A phenylalanine on a helix of the Core-binding (CB) domain-containing protein from Sphingobacterium marked this target's binding site, with an arginine beside it and a glutamate one turn away. All structures and binding effects described here were computed, and none was measured.

Target sequence: MVSSEKIKNDYLKLLQLIEKEAANETTIQAYLNYLNNYKDRFINEDNIQHGQELREFLKGANRFSDEFSFSNQNISQIRTLINSIYESLNNS

Starting minibinder, 91 residues: SLTKEEIERQDKLEDLRGYIKGIFMALTGYSDKEAKKRFSEPDKEPSVETLKKQGEVAQEILKEVKEEKPELGEKFQTMLDKNKKEVEELQ

Modelled complex:
């Protein structure tokens, strides 16, 4: 069983990593804006009840992330977080 | 009832819908709720026709972005072209 709190914390971690990446690359700021526009759905709303819609978003977010040149330091963790949240919602 | 091929095709269409929505939201700064209103078909299952219409909306917005933020415009035009090509491959 995966808790709503874990999903929330993982999404916040993802945002923090993207913020670091965006500091050096203007196009990544657009990706951060995109993720921030969904922040309330993961953080302030019932992410378990709406899990199917959020999984669809994460499919798009994952594919969209391939278009950005993330640093070697963070790219693995970014991919891992997206997949972890997706799998957490997939099992709800 | 759906075959394995139909399920896989529908999954690809969902991926492409998420990708084009991502482009749209990144270009406009709209929330997902506002983006759904602009796409006019927020709760329907995706189809090639729907994705083409959504691509046209994103293209119109990208035209304005290119004038104001050229560096974003080139990257996002490439992304939009890639989405269009993949949608056409599912026709």
């Amino acid at each position: 069983m995966v808790s709503s709190e874990k999903i929330k914390n993982d999404y916040l971690k993802l945002l923090q990593l993207i913020e670091k990446e965006a500091a050096n690359e203007t196009t990544i700021q657009a990706y951060l804006n995109y993720l921030n526009n969904y922040k309330d759905r993961f953080i302030n709303e019932d992410n378990i009840q709406h899990g199917q819609e959020l999984r669809e978003f994460l499919k798009g977010a994952n594919r969209f992330s391939d278009e950005f040149s993330f640093s070697n330091q963070n790219i693995s963790q970014i991919r891992t977080l997206i997949n972890s949240i997706y799998e957490s919602l997939n099992n709800s | 009832s759906l075959t394995k091929e139909e399920i896989e095709r529908q999954d690809k269409l969902e991926d492409l819908r998420g990708y084009i929505k991502g482009i749209f939201m990144a270009l406009t700064g709209y929330s997902d709720k506002e983006a759904k209103k602009r796409f006019s078909e927020p709760d329907k299952e995706p189809s090639v026709e729907t994705l083409k219409k959504q691509g046209e909306v994103a293209q119109e917005i990208l035209k304005e972005v290119k004038e104001e933020k050229p560096e974003l415009g080139e990257k996002f035009q490439t992304m939009l072209d890639k989405n269009k090509k993949e949608v056409e491959e599912l026709q």

In the starting model, that phenylalanine, target F64, met binder Y19 and A26 from helix 1 and F76 and M79 from helix 4. Around them, the binder formed salt bridges with target R41, E53, E56, K59, R63 and E67. A script chose the substitutions, and each candidate was built from and compared with the best binder so far, called the working design.

## Candidate 1: position 83

Here N to A at position 83 was predicted to keep binding about steady. On binder helix 4, the asparagine had no stable target contact, and the alanine only grazed target R63. The substitution was not kept.

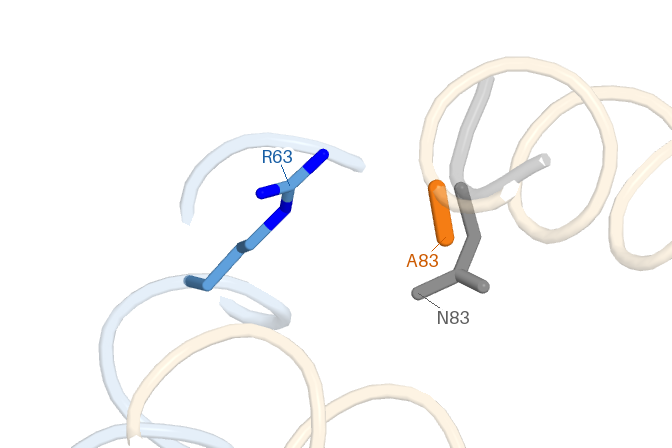
N to A at binder position 83 near target R63, with the old side chain gray, the new one orange and target residues blue. Here and below, any dashes link polar atoms that lie close in one sampled model; the text follows the consensus of the predictions, so the two can differ.

## Candidate 2: position 79

Carrying M to R at position 79, the binder was predicted to bind less well than the working design. The helix 4 methionine had rested against target F64 and E67, whereas the arginine variant could not be placed reliably. Trading a nonpolar contact for a partly buried charge was a possible cause.

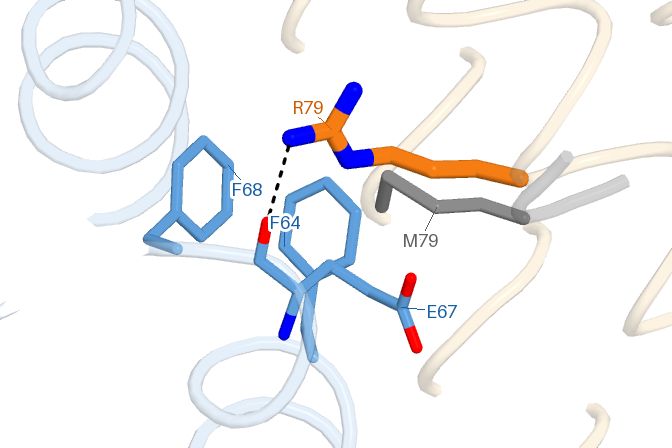
M to R at binder position 79, with target F64, E67 and F68.

## Candidate 3: position 33

The variant with K to E at position 33, modelled in complex with the target, seemed no different as a binder. The helix 2 lysine had only brushed target E45, and the glutamate made no lasting contact, which probably explained why reversing the charge mattered so little. The working design stayed.

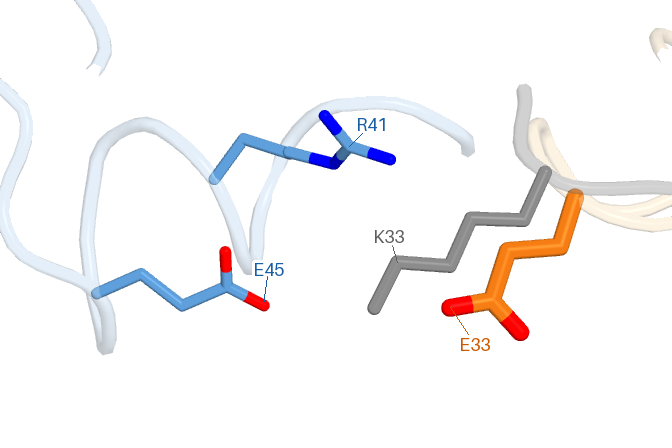
K to E at binder position 33, with target R41 and E45.

## Candidate 4: positions 15 and 86

Here D to N at position 15 and E to I at position 86 lowered predicted binding. On helix 1, binder D15 had leaned on target K59, while N15 only skimmed K59 and R63. On helix 4, the isoleucine gave up a salt bridge to target R63. Removing two acids opposite a basic patch plausibly hurt, although their effects could not be separated.

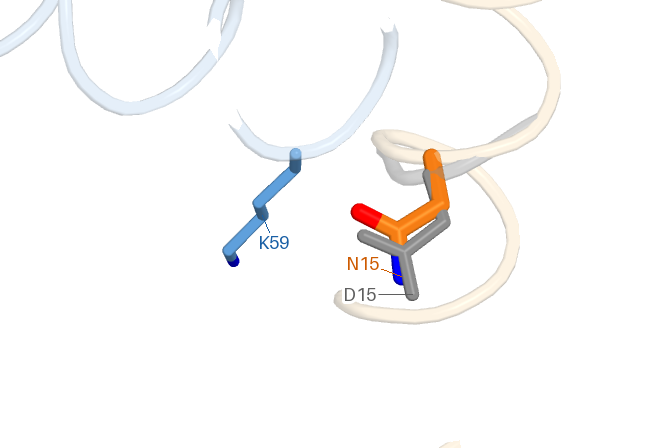
D to N at binder position 15, with target K59.

## Candidate 5: positions 15, 24 and 83

Carrying D to E at position 15, F to Y at position 24 and N to A at position 83, the binder was greatly improved in predicted binding. Binder E15, one carbon longer than aspartate, still touched target K59 and added packing and a salt bridge with R63. Neither ring at position 24 on helix 1 held a target contact, and binder A83 just reached target R63. No single substitution could take the credit, and all three entered the working design.

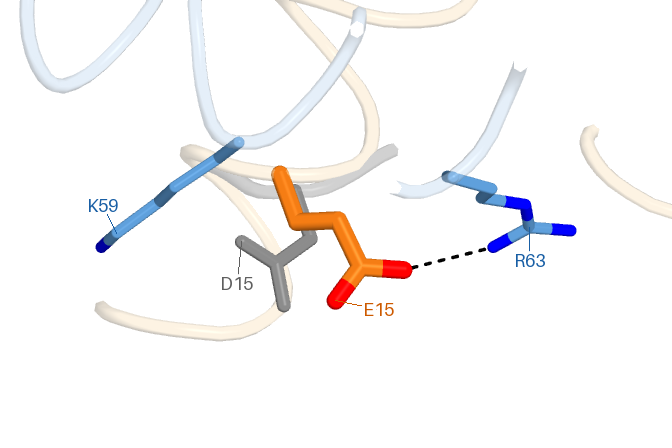
D to E at binder position 15, with target K59 and R63.

## Candidate 6: positions 16, 26 and 83

The variant with L to S at position 16, A to T at position 26 and A to L at position 83 seemed a far weaker binder when modelled. Binder T26 met target A30 as the alanine had, but positions 16 and 83 lost their faint contacts with target R63, and binder E15 lost its salt bridge there. Serine and threonine favor helices less than the residues they replaced, so helix 1 may also have suffered.

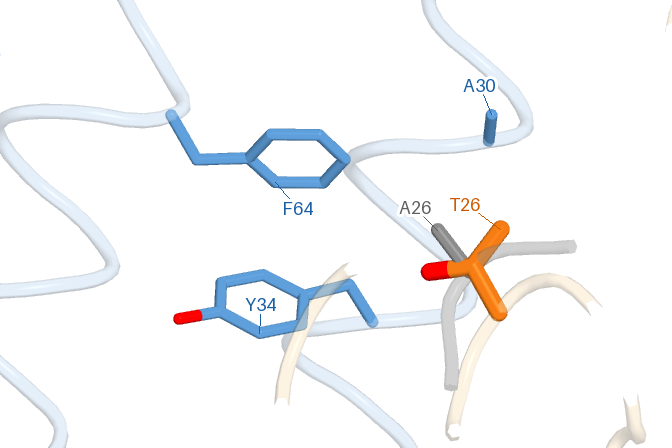
A to T at binder position 26, with target A30, Y34 and F64.

## Candidate 7: position 83

Here A to N at position 83 sharply lowered predicted binding. The light touch on target R63 vanished, and distant contacts were rearranged, including the loss of binder L72 against target T26. The opposite substitution had been neutral in the starting design, so alanine's value apparently depended on the surrounding sequence. Its own slight contact did not explain so large an effect.

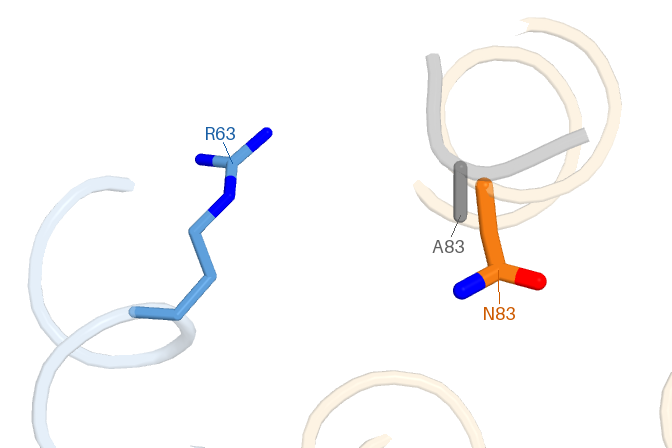
A to N at binder position 83, with target R63.

## Candidate 8: positions 15, 30 and 83

Carrying E to D at position 15, Y to F at position 30 and A to N at position 83, the binder was severely impaired in predicted binding. Binder D15 still bridged to target R63 but no longer reached K59. In a binder loop, F30 traded a backbone hydrogen bond with target N37 for contact with Q29 and A30. Restoring binder N83 had been very costly alone and could have accounted for this result.

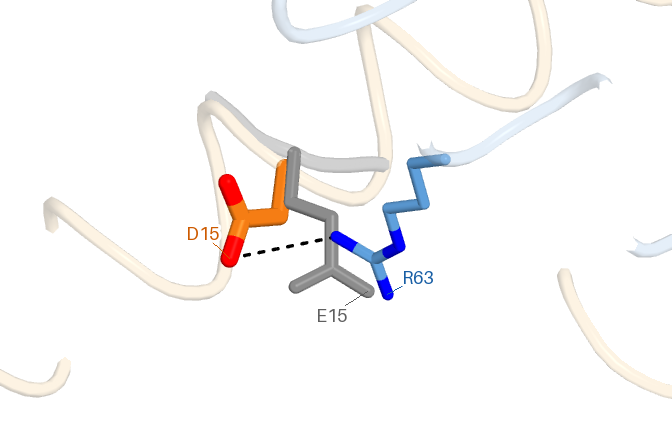
E to D at binder position 15, with target R63 and the old binder overlaid on the new pose.

## Candidate 9: positions 19 and 32

The variant with Y to M at position 19 and D to I at position 32, modelled with the target, seemed a stronger binder. Binder M19 lay against target R63, F64 and E67, without the tyrosine's hydrogen bond to E67. On helix 2, binder I32 rested on target Y38 and R41, where aspartate had made a hydrogen bond and a salt bridge. Nonpolar packing may have outweighed those polar bonds, which must compete with water. Both substitutions were carried forward, although binder E15 lost its bridge to target R63.

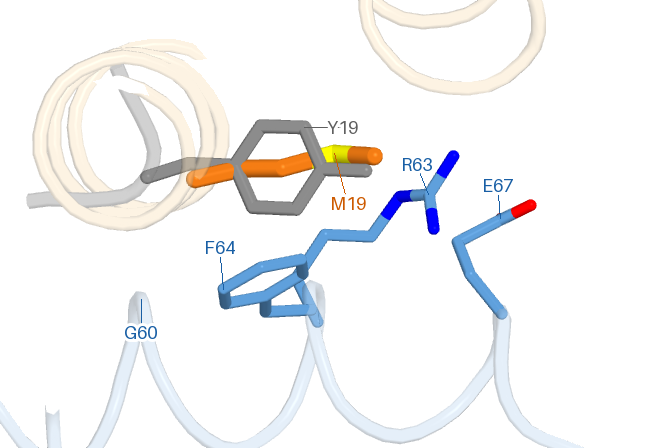
Y to M at binder position 19, with target G60, R63, F64 and E67.

## Candidate 10: positions 19 and 26

Here M to K at position 19 and A to I at position 26 greatly reduced predicted binding. Binder K19 gained a salt bridge to target E67 but brought a positive charge close to R63. Binder I26 added contact with target Y34. Charge repulsion or an awkward fit of the branched isoleucine may have outweighed these gains.

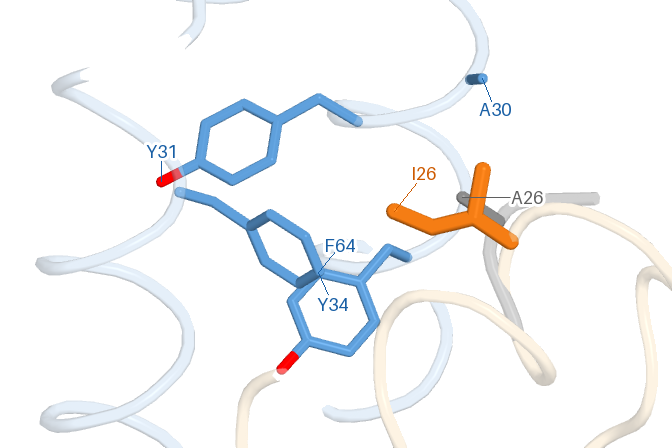
A to I at binder position 26, with target A30, Y31, Y34 and F64.

## Candidate 11: positions 15 and 76

Carrying E to I at position 15 and F to V at position 76, the binder fell far below the working design in predicted binding. Binder I15 still touched target K59 and R63 but offered them no opposite charge. Binder F76 had covered target T27, A30 and F64, none of which the valine held, and nearby binder L72 lost target T26 and T27. Helix 4 had probably loosened its grip.

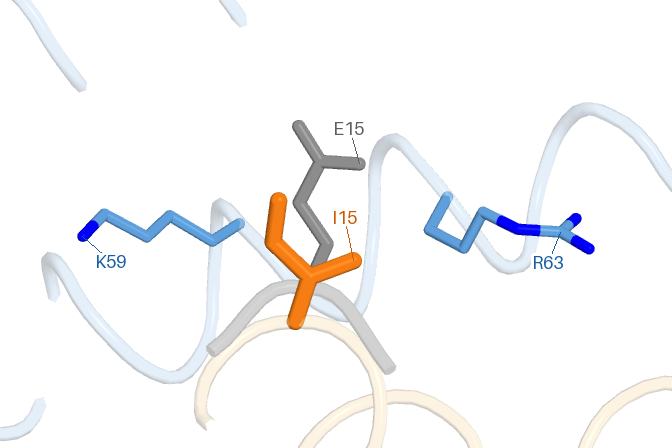
E to I at binder position 15, with target K59 and R63.

## Candidate 12: position 17

The variant with R to I at position 17, modelled in the complex, seemed a weaker binder. The helix 1 arginine had formed a salt bridge with target E56, while the shorter, uncharged isoleucine found no steady partner. Binder E14 also now sat near that target acid, suggesting that the arginine had helped balance local charge.

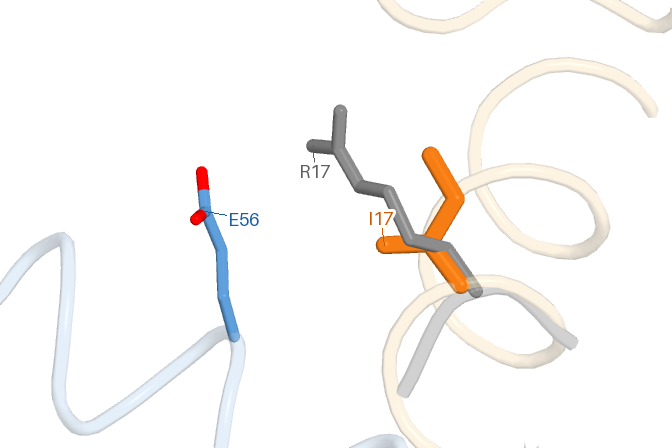
R to I at binder position 17, with target E56.

## Candidate 13: positions 14, 23 and 86

Here E to G at position 14, I to R at position 23 and E to G at position 86 cut predicted binding steeply. Binder E14 and E86 had bridged to target K59 and R63, respectively, and binder I23 had touched target F64. No trustworthy arrangement emerged for the variant. Lost bridges, flexible glycines within helices and a charge in the nonpolar center were all possible causes.

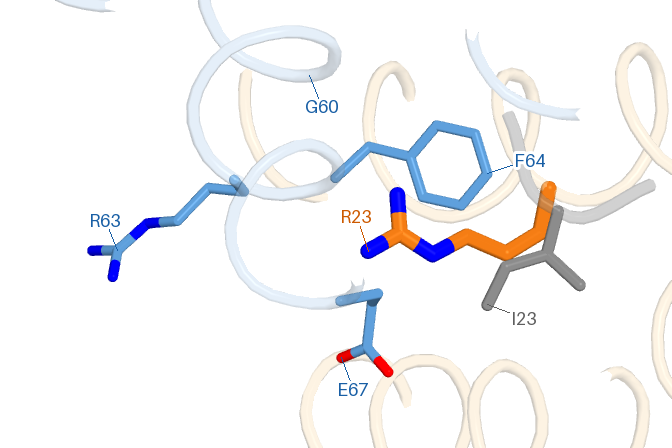
I to R at binder position 23, with target G60, R63, F64 and E67.

## Candidate 14: position 36

Carrying K to H at position 36, the binder was impaired in predicted binding. This helix 2 lysine had paired with target E53 at the start but had no stable target contact in the working design, and neither did the histidine. The contacts left this loss unexplained.

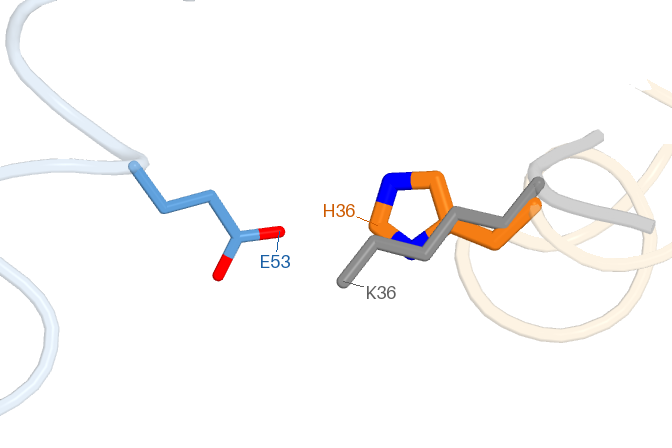
K to H at binder position 36, with target E53.

## Candidate 15: position 26

The variant with A to M at position 26, modelled against the target, seemed a stronger binder. The alanine had touched target A30 and F64, and the methionine reached Y31 and Y34 as well. Its long, flexible side chain probably suited the space among these aromatic rings. Elsewhere, binder E14 gained bonds to target Q52 and R55, while binder F76 lost target T27 and F64. The substitution joined the working design.

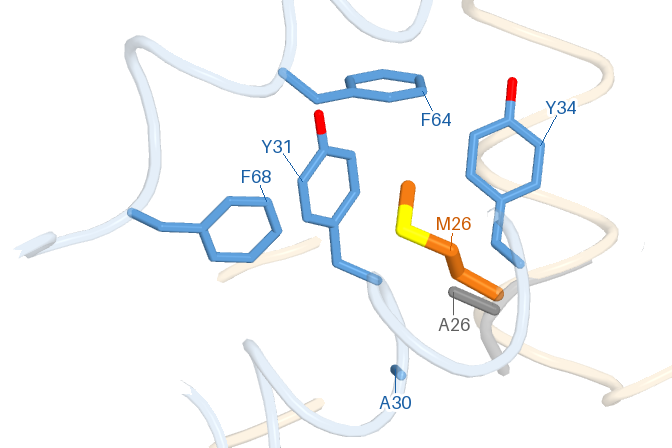
A to M at binder position 26, with target A30, Y31, Y34, F64 and F68.

## Candidate 16: positions 15, 22 and 76

Here E to K at position 15, G to L at position 22 and F to I at position 76 lowered predicted binding by a wide margin. Binder E15 had regained its bridge to target R63, and lysine replaced that attraction with a like charge. On helix 1, binder L22 added bulk against target A61 and F64, while on helix 4, I76 lost target A30. Repulsion, crowding and lost packing could each have contributed.

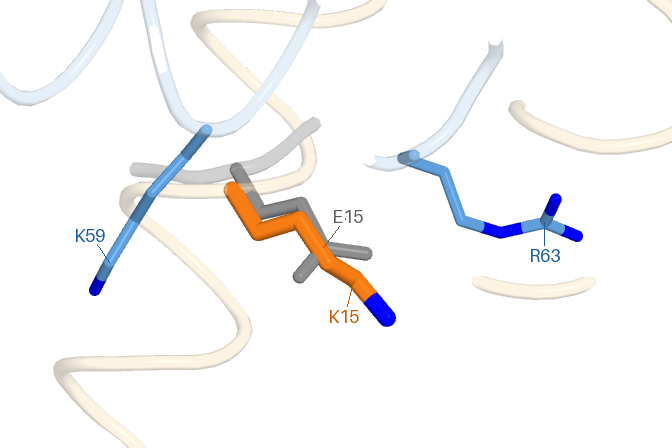
E to K at binder position 15, with target K59 and R63.

## Candidate 17: positions 14 and 32

Carrying E to R at position 14 and I to M at position 32, the binder was expected to bind more weakly than the working design. Binder E14 had made a hydrogen bond to target Q52 and salt bridges to R55 and K59, whereas the arginine merely grazed target Q52 and E56. Binder M32 kept target Y38 and R41 but lost N37. The broken polar network seemed the likelier cause, though it was not isolated.

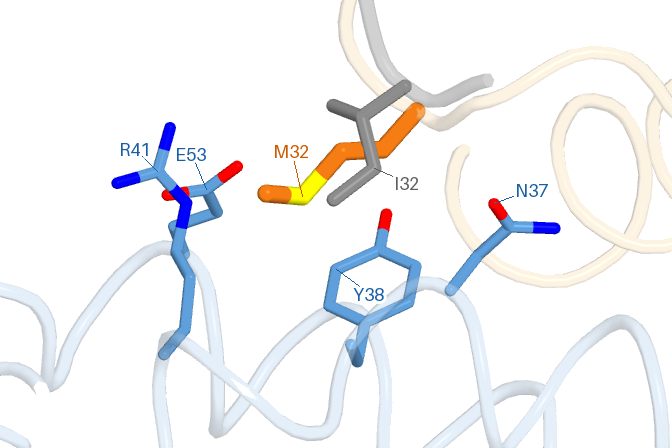
I to M at binder position 32, with target N37, Y38, R41 and E53.

## Candidate 18: positions 30 and 32

The variant with Y to L at position 30 and I to A at position 32, once modelled, seemed to bind about as well as the working design. Binder L30 only brushed target N37, losing the backbone hydrogen bond, and binder A32 kept just target Y38. This edge of the interface appeared tolerant, but neither substitution was kept.

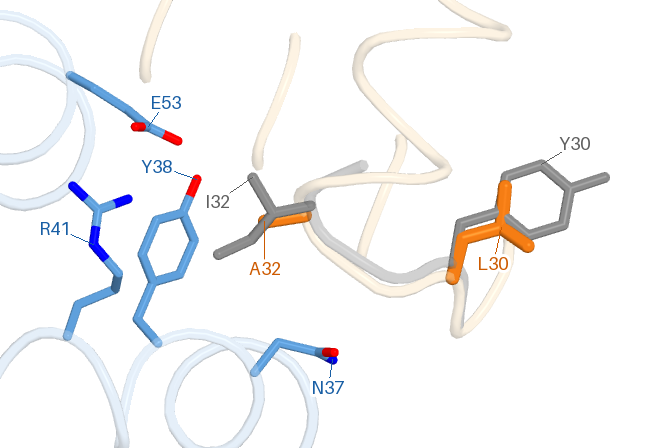
I to A at binder position 32 and Y to L at position 30, with target N37, Y38, R41 and E53.

## Candidate 19: positions 17, 19 and 26

Here R to K at position 17, M to P at position 19 and M to L at position 26 greatly weakened predicted binding. The binder shifted on the target, its K17 missed the bridge to target E56, and its L26 retained only target A30. Binder P19 still touched target R63 and F64, but proline interrupts helical hydrogen bonding and may have distorted helix 1.

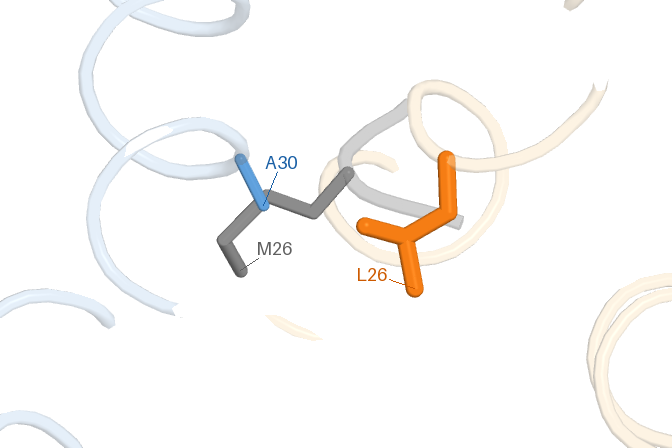
M to L at binder position 26, with target A30 and the old binder overlaid on the new pose.

## The resulting design

Candidate 15 was the best overall, with a confidently modelled interface and far stronger predicted binding than the starting binder. It carried the new residues E15, M19, Y24, M26, I32 and A83.

Final sequence: SLTKEEIERQDKLEELRGMIKGIYMMLTGYSIKEAKKRFSEPDKEPSVETLKKQGEVAQEILKEVKEEKPELGEKFQTMLDKAKKEVEELQ

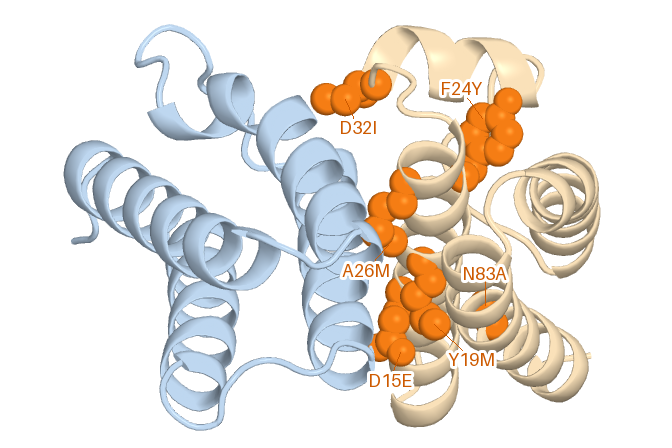
The final complex, with the target pale blue, the binder pale orange and side chains that differ from the start as orange spheres.

## What the predictions favored

At the center, the predictions favored nonpolar side chains over target F64, A30, Y31 and Y34, supplied by binder M19, I23, M25, M26, F76 and M79. Single substitutions supported methionine at positions 26 and 79, while the evidence for M19 and the large ring of F76 came only from combinations.

Around that center, they favored complementary charges: acids at binder positions 14, 15 and 86 facing target R55, K59 and R63, and arginine at position 17 facing target E56. Binder K36 and, in the improved sequence, A83 were also preferred, for reasons the contacts did not reveal. Binder positions 30, 32 and 33 tolerated some change.

The models argued against placing positive charge beside target F64 or R63, removing the binder's interface acids, shrinking its F76, or adding proline or glycine to its helices, although most of these warnings came from substitutions made together.